# A nanobody against the strand and helix face of a bacterial OmpA family protein

A phenylalanine projected from a β-strand of the target, a bacterial OmpA family protein, with a helix on one side and a largely nonpolar loop just beyond. This surface was the site for a nanobody (VHH) design. All structures and binding effects described here were computed, and none was measured.

Target sequence: MELGLAGAKLTSSEIYTQLKASGHVSIYGIYFDFDKADIKPESEPTLREIAKFLKENPHIKLYVVGHTDNVGKLEYNMELSRRRAEAVVRELTEKYGISKDRLRAFGVGPLAPVSSNSTEEGRAKNRRVELVEQ

Starting nanobody: QVKLEESGGGLVQAGGSLRLSCAASGRTFDILAVGWFRQTPGKERELVAAIIYEVNITHYADSVKGRFTISRDNAKSTVYLQMNSLKPEDTAVYYCAAYVYDSPTFYWGPGTQVTVSS

The two are predicted to dock like this:
Amino acid sequence: MELGLAGAKLTSSEIYTQLKASGHVSIYGIYFDFDKADIKPESEPTLREIAKFLKENPHIKLYVVGHTDNVGKLEYNMELSRRRAEAVVRELTEKYGISKDRLRAFGVGPLAPVSSNSTEEGRAKNRRVELVEQ
Amino acid sequence: QVKLEESGGGLVQAGGSLRLSCAASGRTFDILAVGWFRQTPGKERELVAAIIYEVNITHYADSVKGRFTISRDNAKSTVYLQMNSLKPEDTAVYYCAAYVYDSPTFYWGPGTQVTVSS
């Protein structure tokens, strides 16, 4: 049983498995520059797997949820996470052909951490995009 | 404009329970999320629990996981924090905060004191 990193950059079948098990999956292979919402090209392999998952499962609708760590102003992180989630949705719809009605973007900033914000390791785990089954 | 009012705080013995309420009024349709925060003197506010409305995410700080439960009553525009197995370390002023979709800001309640005696 592999823990942690393998689950974060998953194949389409691993995305399906986690969504079935818990209704959500954290995605760590989508990259942004500091303070920016533009998706970096290194994110393409992960976006392809998400798109493949969505094409293989045409009945599934997702929330795309942006998360931050707790560094910085709360209101700023809410907005940044929203813009990042919107960028992911735009990429999936415009570049990979996923129907807009299947995806909704939300930003929740630091309100739903998965690890402690007191260490850099925990903060890195909190800086993520999450897929949540509607 | 959203206004929040906390209630349910007070003094309780360690091991006891309290239920905090956060009643929202005004343009409550625009609320995206509600978080409970707490603050002790000399420290920054810490996130205790949150509920994100549209995506059905709930979150709990590690220090309260398994003991606290956040819940929502949409008909009353109210969010609750059920606090069980209280410890002296839970003593703080508890604030609810609502994040509003179109005015990207948090609206804060005035806070309610929770004091847990040993």

Residues were numbered sequentially along each chain, without an antibody numbering scheme. Both chains had a Phe106. The target's lay on the strand, among the nanobody's CDR1 and CDR2 residues, while the nanobody's lay in CDR3, facing the target helix. Each mutant was made from, and compared with, the best design so far, called the template. All substitutions were in the nanobody.

## The CDR2 tip and the CDR3 loop

The mutant E54Y+T105D underperformed badly in silico. In the template, CDR2 Glu54 formed a salt bridge with target Arg104 and lay against target Phe106, while CDR3 Thr105 only grazed target Glu75. The mutant could not be placed reliably on the target. Tyrosine removed the charge that paired with the arginine, and aspartate put a negative charge near a glutamate, so either substitution could have been responsible.

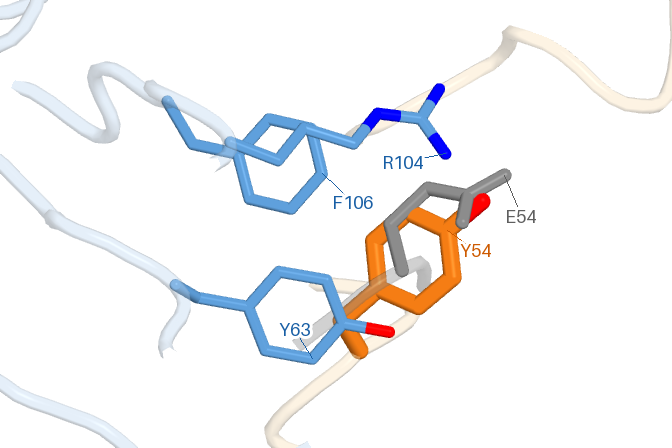
The E54Y substitution, with the old side chain in gray, the new one in orange and target Tyr63, Arg104 and Phe106 in blue. In every panel, a dashed line is a polar contact in that particular model; the description keeps to bonds found in a majority of the models.

With T105S alone, predicted affinity was lower, and the binding orientation became uncertain. Serine kept the hydroxyl of threonine and lacked only its methyl group. The faint original contact with target Glu75 did not explain the loss, although the branched threonine may have helped to shape CDR3.

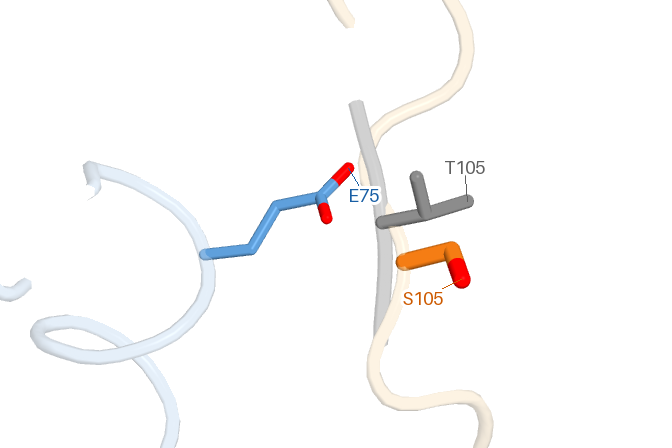
T105S beside target Glu75.

E54L+H59D gave a much lower predicted affinity and no dependable model of the complex. Leucine could not replace the salt bridge from Glu54 to target Arg104. Further along CDR2, His59 had rested on the target loop at Leu111, Ala112 and Pro113, a nonpolar patch that would offer an aspartate little compensation for lost water. The two effects could not be separated.

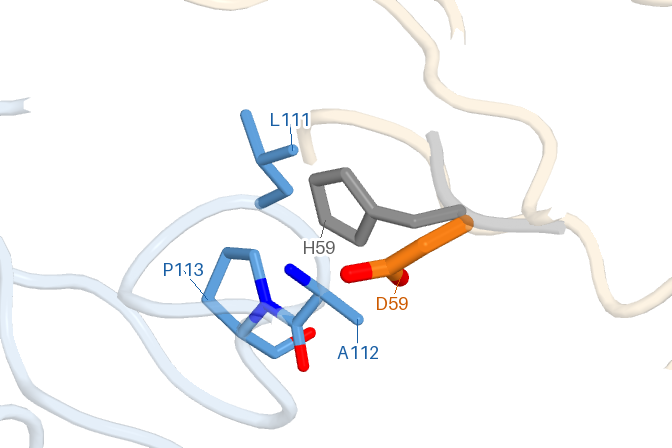
H59D laid onto the template's pose, with target Leu111, Ala112 and Pro113.

The pair E54I+Y99G underperformed the template in silico. The nanobody shifted, and Ile54 lay against target Tyr63, Val65 and Phe106 without the former salt bridge. In CDR3, Tyr99 had covered target Met78, whereas Gly99 only brushed target Phe106.

In the new position, nanobody Glu44 paired with target Lys73 and nanobody Tyr101 met target Arg104, but nanobody Asp102 approached the similarly charged target Glu86. Nanobody Val55 also left target Tyr63, and nanobody Phe106 left target Glu75. The new contacts apparently did not repay the loss of the old ones.

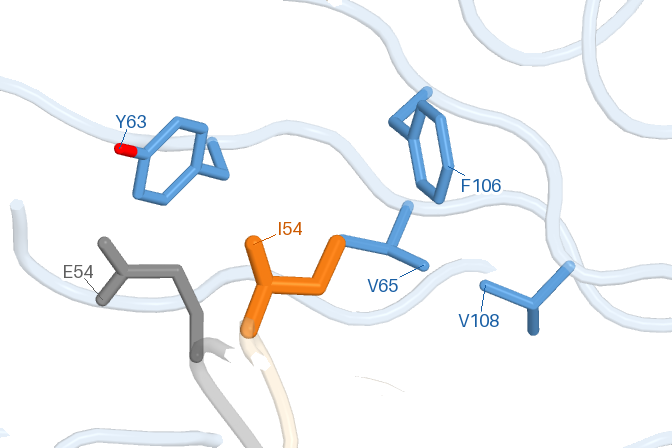
E54I near target Tyr63, Val65, Phe106 and Val108, with the old nanobody laid onto the new pose.

## The hydrophobic contacts on strand and helix

For V55T+F106Y, predicted affinity fell sharply, and no binding mode was well supported. CDR2 Val55 had touched the rings of target Tyr63 and Phe106. Nanobody Phe106 had nestled among target Leu74, Glu75, Met78 and Leu111, where helix and loop met. Each substitution introduced a hydroxyl into a mostly nonpolar contact, which is generally costly unless the group finds a hydrogen-bond partner.

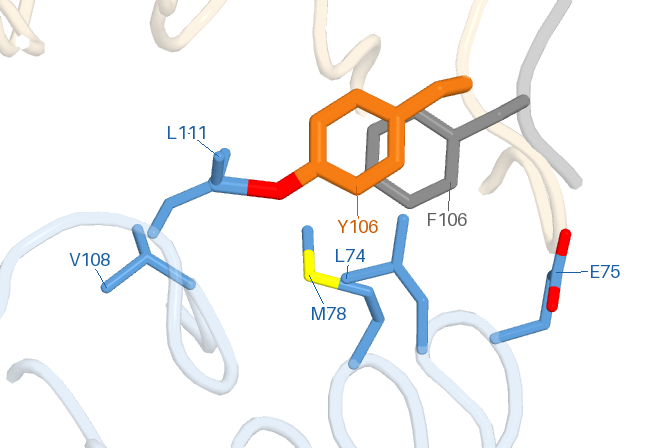
F106Y with target Leu74, Glu75, Met78, Val108 and Leu111.

The single mutant V55W fell far short of the template in silico and could not be docked with confidence. Tryptophan preserved hydrophobic character but was much larger than valine. The space beside target Tyr63 and Phe106 probably could not accept a rigid double ring.

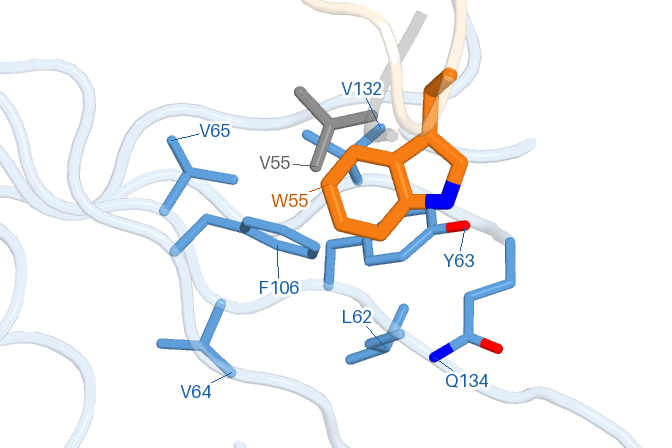
V55W laid onto the template's pose, with target residues including Tyr63, Val65, Phe106 and Val132.

A33I+F106Y had a far lower predicted affinity, with no settled position on the target. CDR1 Ala33 had only just reached target Leu111, and isoleucine may have crowded that gap. The mutant also added a hydroxyl to nanobody Phe106, which touched the same leucine, so neither substitution could be singled out.

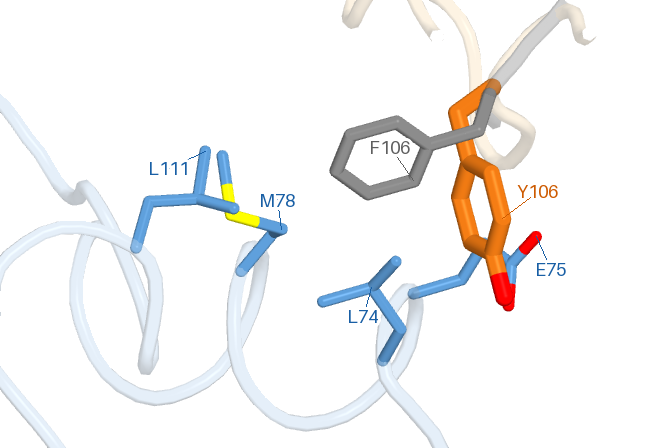
F106Y laid onto the template's pose, among target Leu74, Glu75, Met78 and Leu111.

F106D underperformed by a wide margin in silico and yielded no credible complex. It exchanged the ring that had lain against target Leu74, Met78 and Leu111 for a short, charged side chain. Lost hydrophobic contact and repulsion from target Glu75 were both plausible causes.

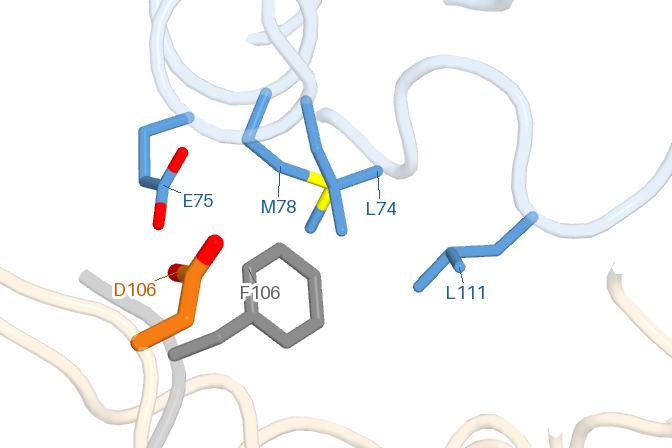
F106D laid onto the template's pose, facing target Leu74, Glu75, Met78 and Leu111.

At the neighboring position, T105H lowered predicted affinity greatly and left the orientation unresolved. Threonine's marginal contact with target Glu75 again offered little explanation. Because both a smaller and a larger residue had fared worse, a role for Thr105 in positioning the adjacent phenylalanine seemed possible.

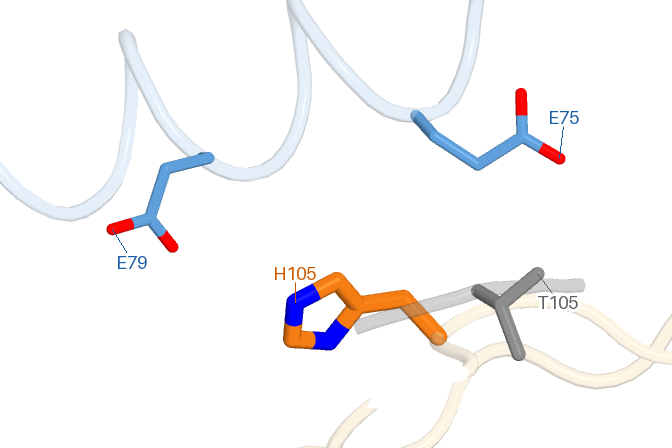
T105H laid onto the template's pose, near target Glu75 and Glu79.

Predicted affinity was far lower for F106G, which also lacked a reliable docked structure. Glycine removed the side chain that had contacted target Leu74, Glu75, Met78 and Leu111 without adding a charge. This suggested that losing the ring was damaging in itself, although glycine could also have loosened the loop.

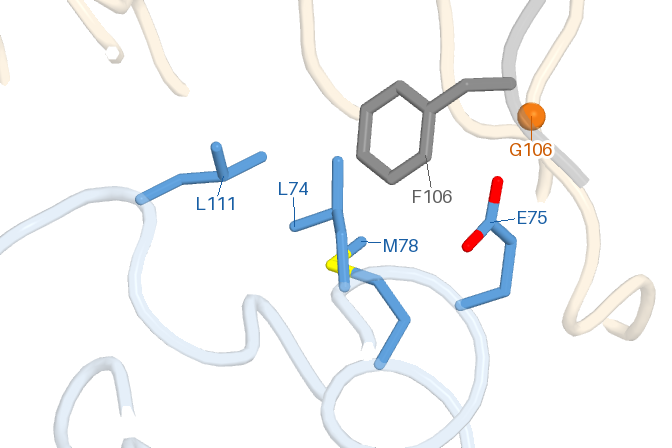
F106G with target Leu74, Glu75, Met78 and Leu111.

The combination L32V+F106Y underperformed heavily in silico, and its placement was uncertain. CDR1 Leu32 had leaned on target Phe106, which the shorter valine may have struggled to reach. Tyrosine at nanobody position 106 had now accompanied large losses with three different partners. That cast suspicion on its hydroxyl, but F106Y was never tested alone.

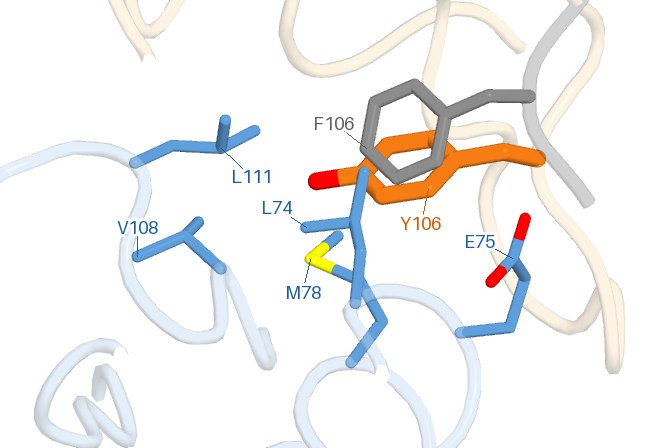
F106Y amid target Leu74, Glu75, Met78, Val108 and Leu111.

F106T brought a steep drop in predicted affinity, with no trustworthy pose. Threonine was probably too short and polar to span target Leu74, Met78 and Leu111 as phenylalanine had. Like aspartate and glycine, it lacked a broad nonpolar face.

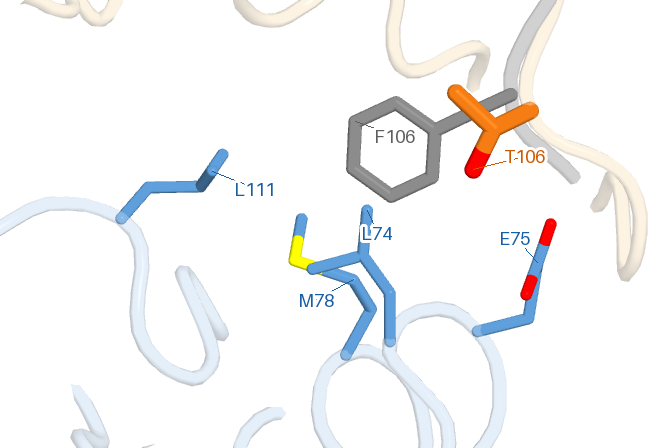
F106T laid onto the template's pose, beside target Leu74, Glu75, Met78 and Leu111.

## The CDR2 flank and the helix face

The mutant I57D+Y99E performed far below the template in silico, and no convincing complex emerged. CDR2 Ile57 had lightly touched target Ala112 and Glu130, and Tyr99 had covered target Met78. Both substitutions placed acids near target glutamates, Glu130 on the strand and Glu79 on the helix. Charge repulsion and the loss of the tyrosine ring could each have contributed.

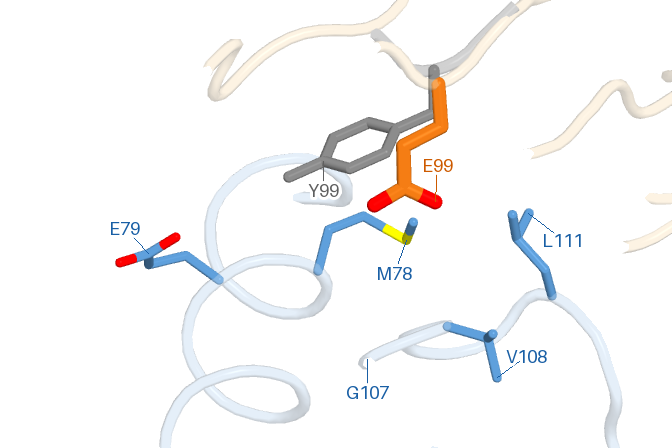
Y99E laid onto the template's pose, with target residues including Met78, Glu79 and Leu111.

I57M outperformed the template in silico. Where isoleucine had merely skimmed target Ala112 and Glu130, methionine settled against target Val65 and His67. Its longer, flexible, unbranched side chain apparently reached a surface that isoleucine could not. This mutant became the template.

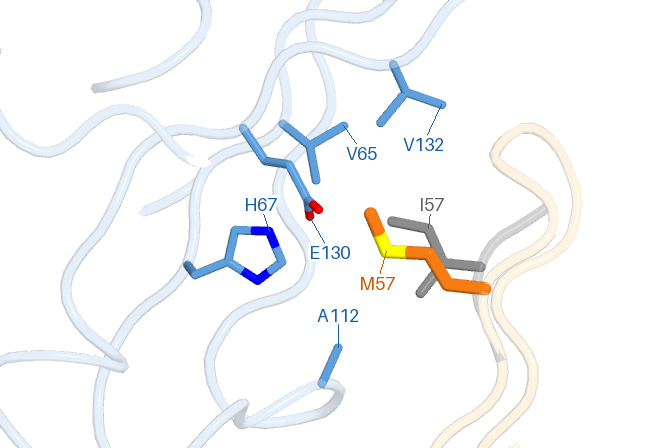
I57M with target Val65, His67, Ala112, Glu130 and Val132.

On that background, I52V+F106L had a much lower predicted affinity and could not be positioned with any certainty. CDR2 Ile52 had contacted target Val108, and valine shortened it by one carbon. Leucine at nanobody position 106 remained hydrophobic but lacked the flat ring that had met the target helix. Looser packing at either site could have accounted for the result.

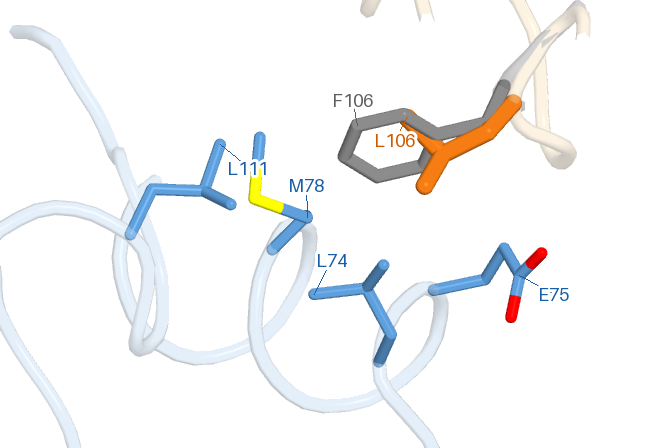
F106L with target Leu74, Glu75, Met78 and Leu111.

With Y101Q, predicted affinity was higher. This CDR3 position lay against target Arg82 both before and after the substitution, and elsewhere nanobody His59 gained a hydrogen bond to the backbone of target Pro113. The local contacts did not explain the improvement, though a slimmer polar side chain may have let the nanobody seat better. Y101Q joined I57M in the template.

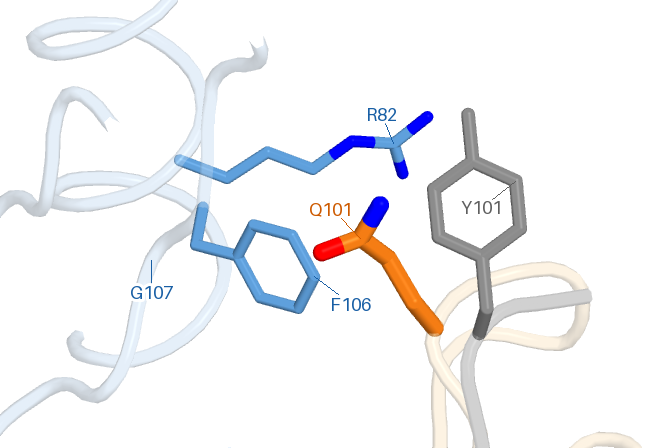
Y101Q near target Arg82, Phe106 and Gly107.

## CDR1 and CDR2 around the strand phenylalanine

In silico, L32Y+V55I outperformed the template, and both substitutions were kept. Leu32 had contacted target Phe106, whereas Tyr32 also reached target Met78 and Gly107 and formed a hydrogen bond to the Gly107 backbone. Ile55 retained valine's contacts with target Tyr63 and Phe106.

Nanobody Tyr99 gained contact with target Glu75, and the backbone of nanobody Phe106 formed a hydrogen bond to that glutamate. Meanwhile, nanobody Glu54 lost a contact with target Tyr63, and Met57 drew away from target His67. The tyrosine's bridge between strand and helix was an attractive explanation for the gain, but neither substitution was tested alone.

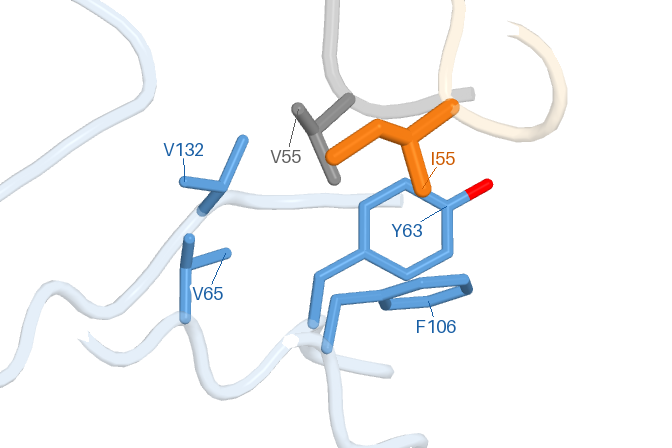
V55I with target Tyr63, Val65, Phe106 and Val132.

## The interface as a whole

The best design overall carried L32Y+V55I+I57M+Y101Q. It far outperformed the starting nanobody in silico, and its interface was predicted with confidence.

Final nanobody: QVKLEESGGGLVQAGGSLRLSCAASGRTFDIYAVGWFRQTPGKERELVAAIIYEINMTHYADSVKGRFTISRDNAKSTVYLQMNSLKPEDTAVYYCAAYVQDSPTFYWGPGTQVTVSS

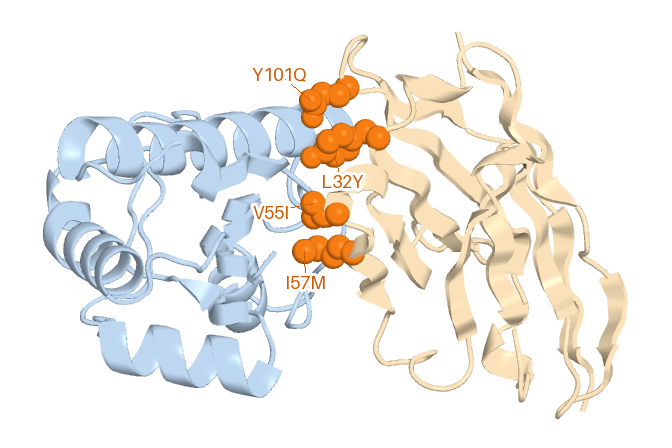
The final complex, with the target in pale blue, the nanobody in pale orange and the side chains that differ from the start as orange spheres.

Along the target helix, the predictions favored phenylalanine at nanobody position 106, against target Leu74, Glu75 and Met78. Nanobody Tyr99 covered target Met78 and formed a hydrogen bond to target Glu79, while glutamine suited position 101 beside target Arg82. Thr105 was preferred despite its minimal contact. The framework residues Phe37 and Trp108 against target Leu74, and Leu47 against target Leu111, were present in the final interface but never varied.

On the strands, the favored design surrounded target Phe106 with Tyr32 and a medium-sized aliphatic residue at position 55, and kept Glu54 paired with target Arg104. Methionine at position 57 reached target Val65, while Ile52 and His59 covered the nonpolar target loop. Several of these preferences rested only on double mutants.

The predictions most clearly disfavored small or charged residues at nanobody position 106, tryptophan at 55, and serine or histidine at 105. Less directly, they argued against giving up the Glu54 salt bridge, placing tyrosine or leucine at 106, or adding acids beside the target's glutamates and nonpolar loop. Overall, they favored closely fitted hydrophobic side chains, with polar groups placed where the target offered a partner.